Substitutions in a minibinder against SixA

The starting design is an 89-residue minibinder that lays a strand alongside a strand of its target, the phosphohistidine phosphatase SixA from a Desulfurococcaceae archaeon, with a helix covering the neighbouring surface. All structures and effects on binding described here come from computational prediction, not from experiment.

Target sequence: MLIALMRHGEAEPKKPGVSDDERSLTQDGRLQVIKVASVLGLKPRYVVSSPLKRALETAEIVAGILGVSEVLQRDELLPEYFSLDNLRHLLNSMSLDNKDVVMLVGHSPSLEEVIQELLGGFRIYLSPGALACLEVRYPDLSNSSLKLYLRPELIK

Starting design: HEDDELPVIFAMSFDFEVGGRKHTLAAVFIDRFSEKKKIKDLSKEEKEALLEFLEDTYDVFSDIFEENNFEELAKKLEEQYEKEKEKIQ

A model of the two together, with the target as the first chain:
């Protein structure tokens, strides 16, 4: 099966009086996401997002471009909760098989940490709006490999 | 709308193997000049833009290999970069 792990686009900086949970994407952040989604060439069965506003906005842009009708929100994708174990929990809850494609929208550095674990120590960086697509053996997520790596600054 | 798709002038990939696993790094240059062109038909300005994209892409991929201590792959990547650069020049 394929999992596409995407970091949310650039978000507005923290400001006094604005909750961190409610930070929106900047205009540049929206453009980052549009660029990656427009060249992806995959249609996921599910688009799943962290419930934080910047991640949900990212996922909604992606779903709209890819023609996915609904974005699912999952707490497993929150920065403090995303781990290999919680990724397994999330995927097992969706009745998936090895032909499915799932997009997951989350946060740095937890995305990169889990990707490194999946890839057997091979490290990658995700800039805002960047995406790594991994082929995984479902359900145990063993023997994963990187199949696509897209950064919006490299889509010109 | 269906006409909103951007044509791709150049896409590159670098396929490699580490620990018995096959990986692919990919990058895409989207046509900002509104029409598909062959490399030979590009203006000087368009070739310079494509060369800059190529350099930036291989710098990012090289950094990935260096951070992971993949020296042999970094050398193979550099060889591919020089070949692709020659095609554009």
């Amino acid at each position: 099966m394929l999992i596409a792990l995407m970091r949310h686009g650039e978000a507005e900086p923290k400001k006094p009086g604005v909750s961190d949970d409610e930070r929106s994407l900047t205009q540049d952040g929206r453009l980052q996401v549009i660029k990656v989604a427009s060249v992806l060439g995959l249609k996921p069965r599910y688009v799943v997002s962290s419930p934080l506003k910047r991640a949900l906005e990212t996922a909604e842009i992606v779903a709209g471009i890819l023609g996915v009708s609904e974005v699912l929100q999952r707490d497993e994708l929150l920065p403090e909760y995303f781990s290999l174990d919680n990724l397994r929990h999330l995927l097992n809850s969706m009745s998936l098989d090895n032909k499915d494609v799932v997009m997951l929208v989350g946060h740095s550095p937890s995305l990169e940490e889990v990707i490194q674990e999946l890839l057997g120590g091979f490290r990658i960086y995700l800039s805002p709006g960047a995406l790594a697509c991994l082929e995984v053996r479902y359900p145990d997520l063993s023997n994963s490999s990187l199949k696509l790596y897209l950064r919006p600054e490299l889509i010109k | 709308h269906e006409d909103d798709e951007l044509p791709v002038i150049f896409a590159m990939s670098f396929d490699f193997e580490v620990g018995g696993r096959k990986h692919t790094l990919a990058a895409v240059f989207i046509d900002r000049f509104s029409e598909k062109k062959k490399i030979k038909d590009l203006s000087k300005e368009e070739k310079e833009a494509l060369l800059e994209f190529l350099e930036d892409t291989y710098d990012v991929f090289s950094d990935i290999f260096e951070e992971n201590n993949f020296e042999e792959l970094a050398k193979k990547l550099e060889e591919q970069y020089e070949k692709e650069k020659e095609k554009i020049q």

The binder's second strand pairs with the target through a backbone hydrogen bond between Thr24 and target Leu146. At one end, binder Arg21 bonds to the backbone of target Leu118 and Ser144; at the other, binder Phe29 and Ile30 meet target Lys156. The binder's first helix covers target Tyr149 and Leu154, and binder Phe16, His23, Ile64, Asn68 and Phe70 surround target Phe122.

Each round alters the best design so far, called the parent sequence. Substituted residues always belong to the binder.

1. What does changing glutamate 67 to glutamine do? Result: predicted affinity is about the same, and the parent sequence stays. The backbone of Glu67, in the first helix, hydrogen-bonds to target Arg123, whereas Gln67 only grazes that residue. Neither this bond nor the negative charge appears essential.

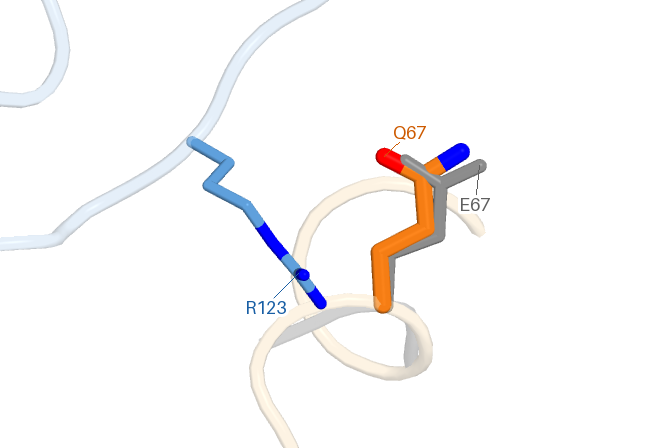
Glutamate 67 to glutamine beside target Arg123, with the old side chain gray, the new one orange and target residues blue. In every panel, a dashed line is a polar contact in that particular model; the discussion ignores those that don't recur across predictions.

2. How does threonine 57 to phenylalanine fare? Result: a predicted loss, so it is dropped. Thr57, in the first helix, brushes target Leu154, but Phe57 finds no lasting partner. Contacts shift elsewhere, with binder Leu25 leaving target Tyr149 and binder Phe61 reaching it. The large ring may disturb the surrounding packing.

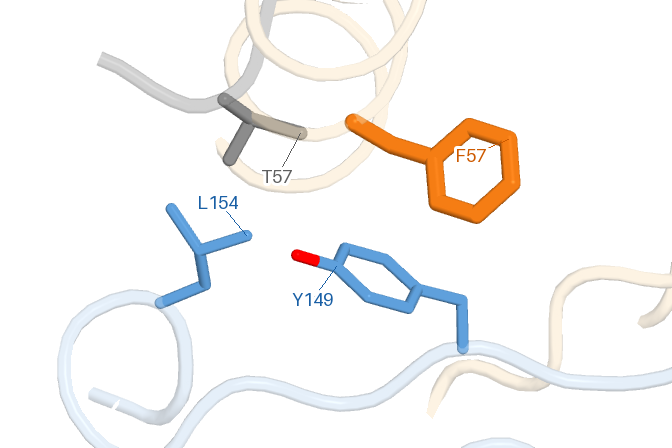
Threonine 57 to phenylalanine, with target Tyr149 and Leu154.

3. What follows from isoleucine 30 to arginine with glutamate 67 to glutamine? Result: the pair is predicted to be tolerated, without displacing the parent sequence. Arg30, in the loop after the second strand, keeps isoleucine's contact with target Val39 and trades those with Ile155 and Lys156 for a hydrogen bond to the Ser38 backbone. Gln67 loses hold of target Arg123. Arginine's long hydrocarbon stem plausibly stands in for isoleucine.

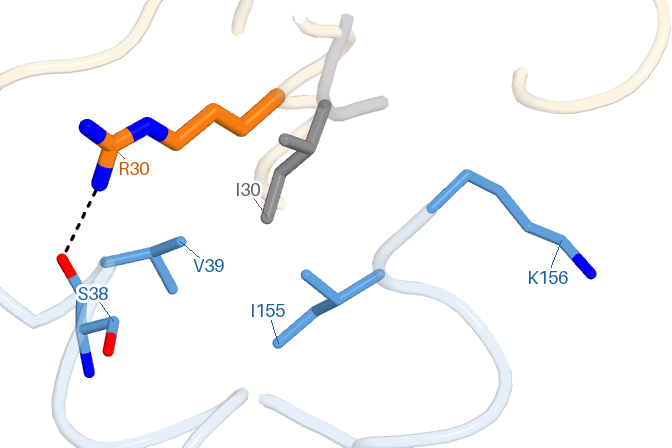
Isoleucine 30 to arginine, with target Ser38, Val39, Ile155 and Lys156.

4. What happens with arginine 21 to tryptophan and leucine 25 to phenylalanine? Result: a large predicted loss, and both are discarded. In the parent sequence, Arg21 bonds to the target backbone and Leu25 rests on target Tyr149. The variant cannot be placed reliably on the target, so its contacts are unknown. Either bulky ring could crowd the paired strands.

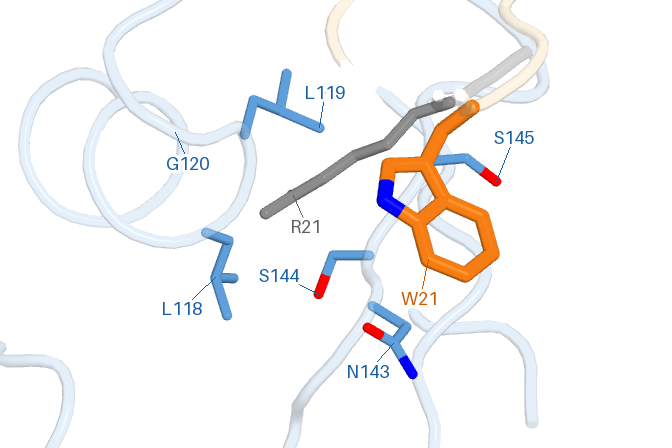
Arginine 21 to tryptophan, with target residues including Leu118, Asn143 and Ser144.

5. And arginine 21 to isoleucine alone? Result: no clear change in predicted affinity, so the parent sequence remains. Ile21 cannot make arginine's hydrogen bonds to target Leu118 and Ser144, and leans on Ser145 instead. Binder Ala26 also gains a backbone bond with target Tyr149. Isoleucine favours strands, which may help offset the missing bonds.

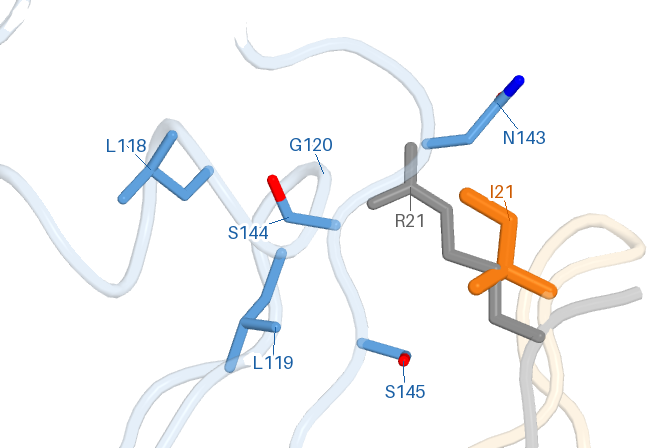
Arginine 21 to isoleucine, with target residues including Leu118, Ser144 and Ser145.

6. What is the effect of histidine 23 to lysine with alanine 74 to leucine? Result: the variant scores below the parent sequence and is set aside. His23 lies against target Phe122, Ser145 and Leu146 and bonds to the Leu146 backbone, while Ala74, in the second helix, has no regular target partner. The variant's placement is uncertain. A flexible, charged lysine may suit this partly nonpolar site poorly, but Leu74 could equally be responsible.

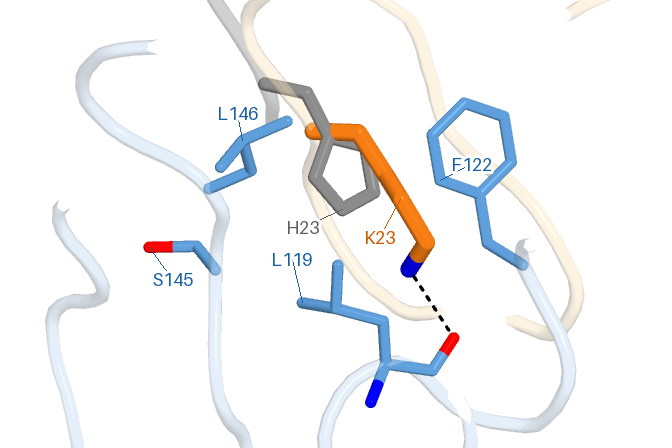
Histidine 23 to lysine, with target Leu119, Phe122, Ser145 and Leu146.

7. How does asparagine 68 to arginine compare? Result: it is predicted to be severely damaging and is not kept. Asn68, at the end of the first helix, touches target Phe122 and Arg123 and hydrogen-bonds to the Arg123 backbone. No dependable binding arrangement emerges with arginine. The short amide probably fits where a long side chain, bringing positive charge toward target Arg123, does not.

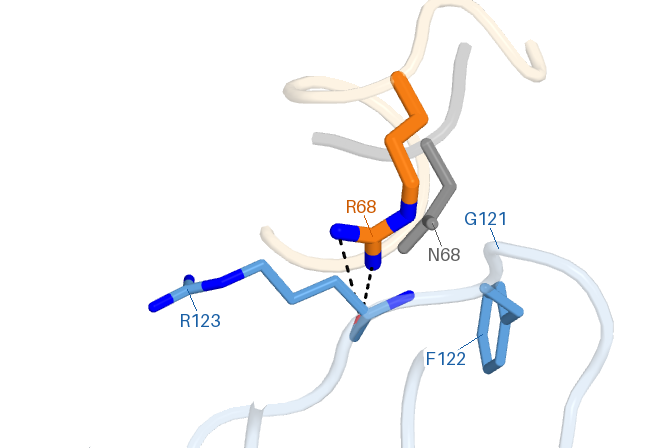
Asparagine 68 to arginine, with target Gly121, Phe122 and Arg123.

8. What comes of phenylalanine 29 to histidine? Result: a predicted gain, and His29 enters the parent sequence. Both rings, at the end of the second strand, lie against target Lys156. Binder Ala27 now meets target Leu154, Val28 meets target Val39, and Phe61 meets target Tyr149, although Ile30 loses its backbone bond to Lys156. The smaller, more polar ring may let the strand settle more closely.

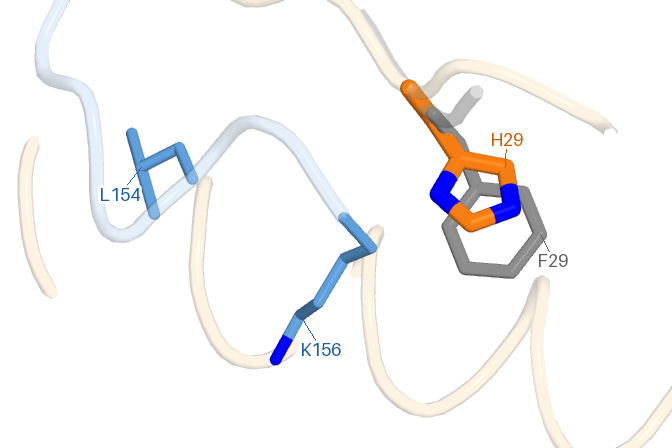
Phenylalanine 29 to histidine, with target Leu154 and Lys156.

9. What about arginine 32 to proline? Result: predicted affinity is lower, so the parent sequence is unchanged. Neither side chain at this loop position engages the target, and the only contact lost is a distant one, between binder Arg21 and target Asn143. The contacts offer no clear explanation.

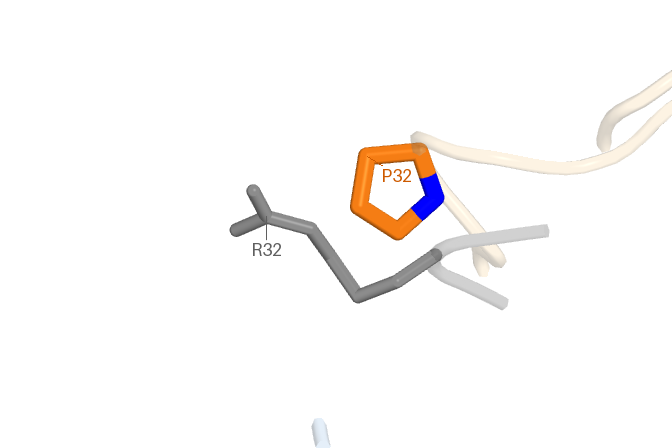
Arginine 32 to proline, with no target residue near enough to be drawn.

10. Where do valine 18 to tyrosine and alanine 26 to phenylalanine lead? Result: to a predicted loss, and the pair is dropped. Unlike valine, Tyr18 reaches from the first strand to target Phe122 and the Gly120 backbone. Phe26 turns alanine's faint contacts into packing against target Leu148 and a backbone bond with Tyr149. However, binder His23, Leu25 and Ala27 lose their packing with target Leu146, Tyr149 and Leu154, respectively. The new contacts may come at the expense of the strand's overall fit.

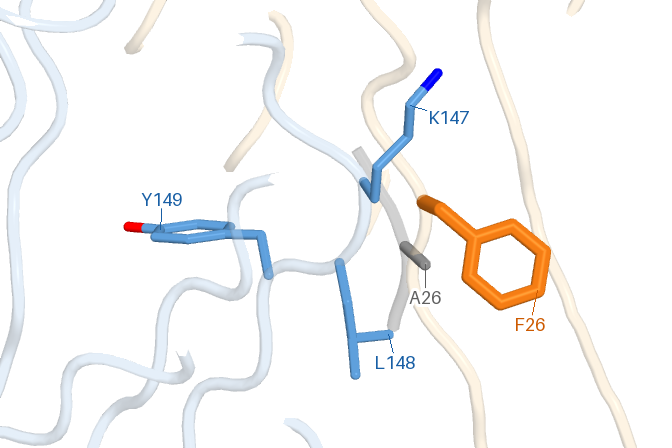
Alanine 26 to phenylalanine, with target Lys147, Leu148 and Tyr149.

11. How do arginine 21 to lysine and lysine 76 to glutamate perform? Result: they score far below the parent sequence and are not retained. Lys21 keeps the charge but only skims target Leu118 and Ser144, where arginine makes hydrogen bonds. Position 76, in the second helix, stays clear of the target. Since isoleucine is tolerated at 21, the missing bonds alone are an unlikely explanation, and the charge reversal at 76 may contribute.

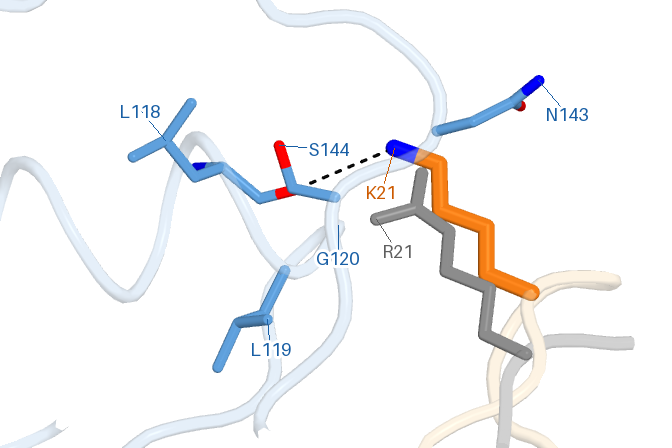
Arginine 21 to lysine, with target residues including Leu118, Asn143 and Ser144.

12. What do histidine 23 to phenylalanine and isoleucine 64 to valine bring? Result: lower predicted affinity, so neither is kept. Phe23 sits against target Leu119, Phe122 and Leu146 but lacks histidine's hydrogen bond to the Leu146 backbone. The shorter Val64, in the first helix, still touches target Phe122 but no longer Tyr149. Farther along, binder Val28 and Ile30 leave target Val39. Either substitution could be the cause.

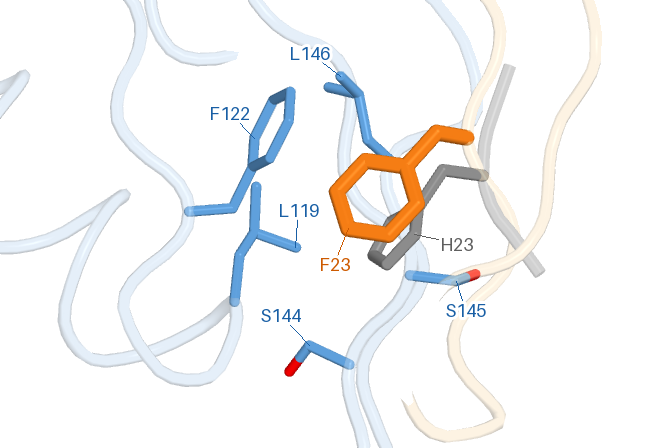
Histidine 23 to phenylalanine, with target residues including Leu119, Phe122 and Leu146.

13. What happens when valine 18 to tyrosine accompanies alanine 27 to glutamine? Result: the pair is predicted to be advantageous, and both join the parent sequence. Tyr18 again reaches target Phe122 and the Gly120 backbone. Gln27, in the second strand, keeps alanine's contact with target Leu154, adds Leu150 and hydrogen-bonds to the Arg151 backbone. Each side chain offers a nonpolar body and a polar tip, which seems to suit hydrophobic patches beside exposed backbone. Neither is tested alone, so their shares are unknown.

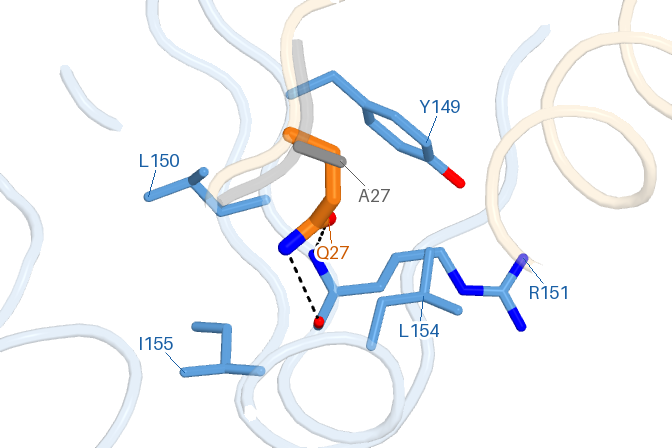
Alanine 27 to glutamine, with target residues including Leu150, Arg151 and Leu154.

14. What is the outcome of aspartate 31 to proline with arginine 32 to proline? Result: predicted affinity is higher, and both prolines are carried forward. Neither loop position holds the target before or after. Nearby, binder His29 gains contact with target Ile155 and a hydrogen bond to the Lys156 backbone, and binder Thr57 settles on target Leu154. Consecutive prolines may fix the loop in a helpful shape that Pro32 alone, in round 9, does not reach.

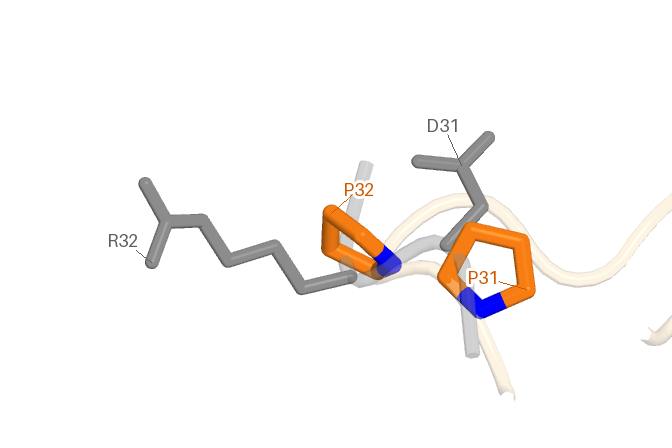
Aspartate 31 to proline and arginine 32 to proline, with no target residue near enough to be drawn.

15. How do glutamine 27 to tyrosine and phenylalanine 53 to leucine fare? Result: a steep predicted loss leaves the parent sequence in place. Tyr27 covers target Leu150, Leu154 and Ile155 but forfeits glutamine's bond to the Arg151 backbone. Leu53, in the first helix, loses phenylalanine's light touch on target Leu154. The missing bond, crowding by tyrosine or looser helix packing could each matter.

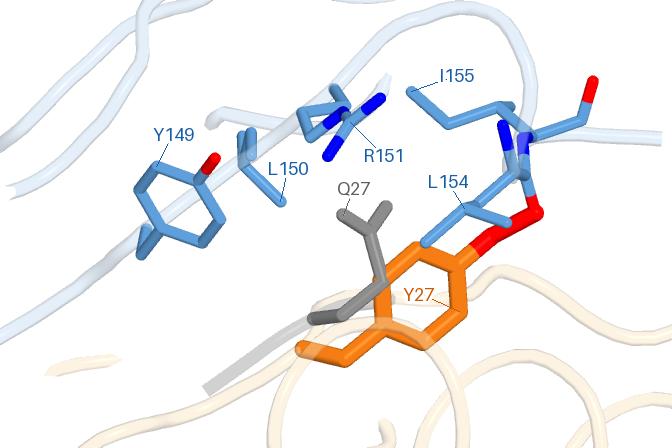
Glutamine 27 to tyrosine, with target residues including Leu150, Arg151, Leu154 and Ile155.

16. What results from threonine 57 to valine with phenylalanine 70 to isoleucine? Result: the pair is predicted to be damaging and is dropped. Val57 makes only marginal contact with target Leu154, on which threonine rests. Ile70, in the loop after the first helix, still meets target Phe122, but binder Tyr18 loses its bond to target Gly120. Removing a ring may loosen the cluster around Phe122, though the two effects cannot be separated.

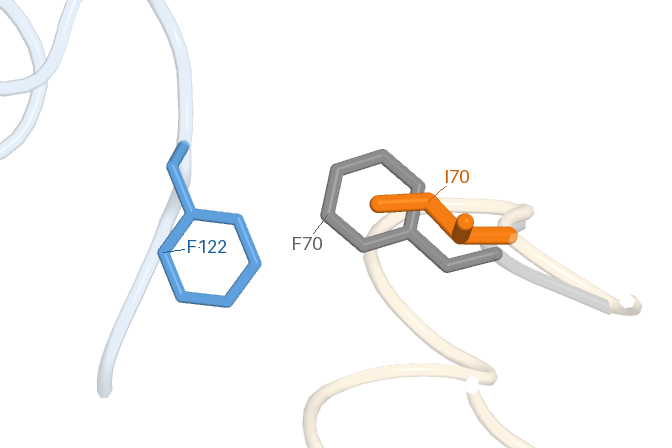
Phenylalanine 70 to isoleucine, with target Phe122.

17. What does histidine 29 to phenylalanine do in this setting? Result: it scores below the parent sequence, so His29 stays. Phe29 keeps the contacts with target Ile155 and Lys156, but its ring cannot hydrogen-bond to the Lys156 backbone, and binder Thr57 slips off target Leu154. In agreement with round 8, the smaller polar ring seems the better fit.

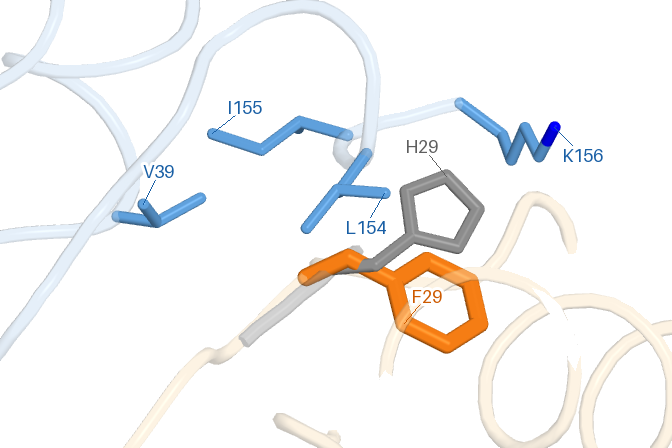
Histidine 29 to phenylalanine, with target Val39, Leu154, Ile155 and Lys156.

The best design overall comes from round 14 and carries Tyr18, Gln27, His29, Pro31 and Pro32. It is predicted to bind far better than the starting design, with a confidently modelled interface.

Final design: HEDDELPVIFAMSFDFEYGGRKHTLAQVHIPPFSEKKKIKDLSKEEKEALLEFLEDTYDVFSDIFEENNFEELAKKLEEQYEKEKEKIQ

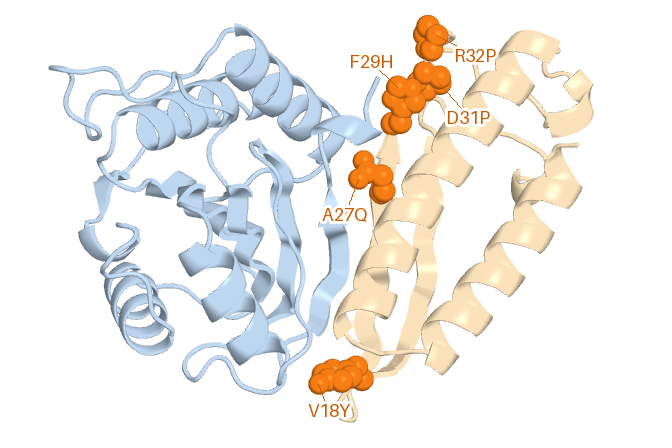
The final complex, with the target pale blue, the binder pale orange and side chains that differ from the start as orange spheres.

Against this target, the predictions favor a binder strand paired through its backbone, at positions 24 and 26, with target Leu146 and Tyr149. Target Phe122 is best enclosed by hydrophobic side chains, here binder Phe16, Tyr18, Ile64, Phe65 and Phe70. Binder Thr57 and Val60 cover target Leu154, Val28 and Ile30 cover target Val39, and Glu52 and Asp56 form salt bridges with target Lys156.

The predictions also favor side chains that both pack and hydrogen-bond to exposed target backbone: tyrosine at binder position 18, histidine at 23 and 29, glutamine at 27 and asparagine at 68. The evidence is most direct at 29 and 68. Prolines at 31 and 32 are favored as a pair, while there is latitude for isoleucine at 21, arginine at 30 and glutamine at 67.

They disfavor arginine at 68, phenylalanine at 29 or 57, and proline at 32 alone. New aromatic rings at 21, 23, 25, 26 or 27, and lysine at 21 or 23, also call for caution, though each appears only alongside another substitution.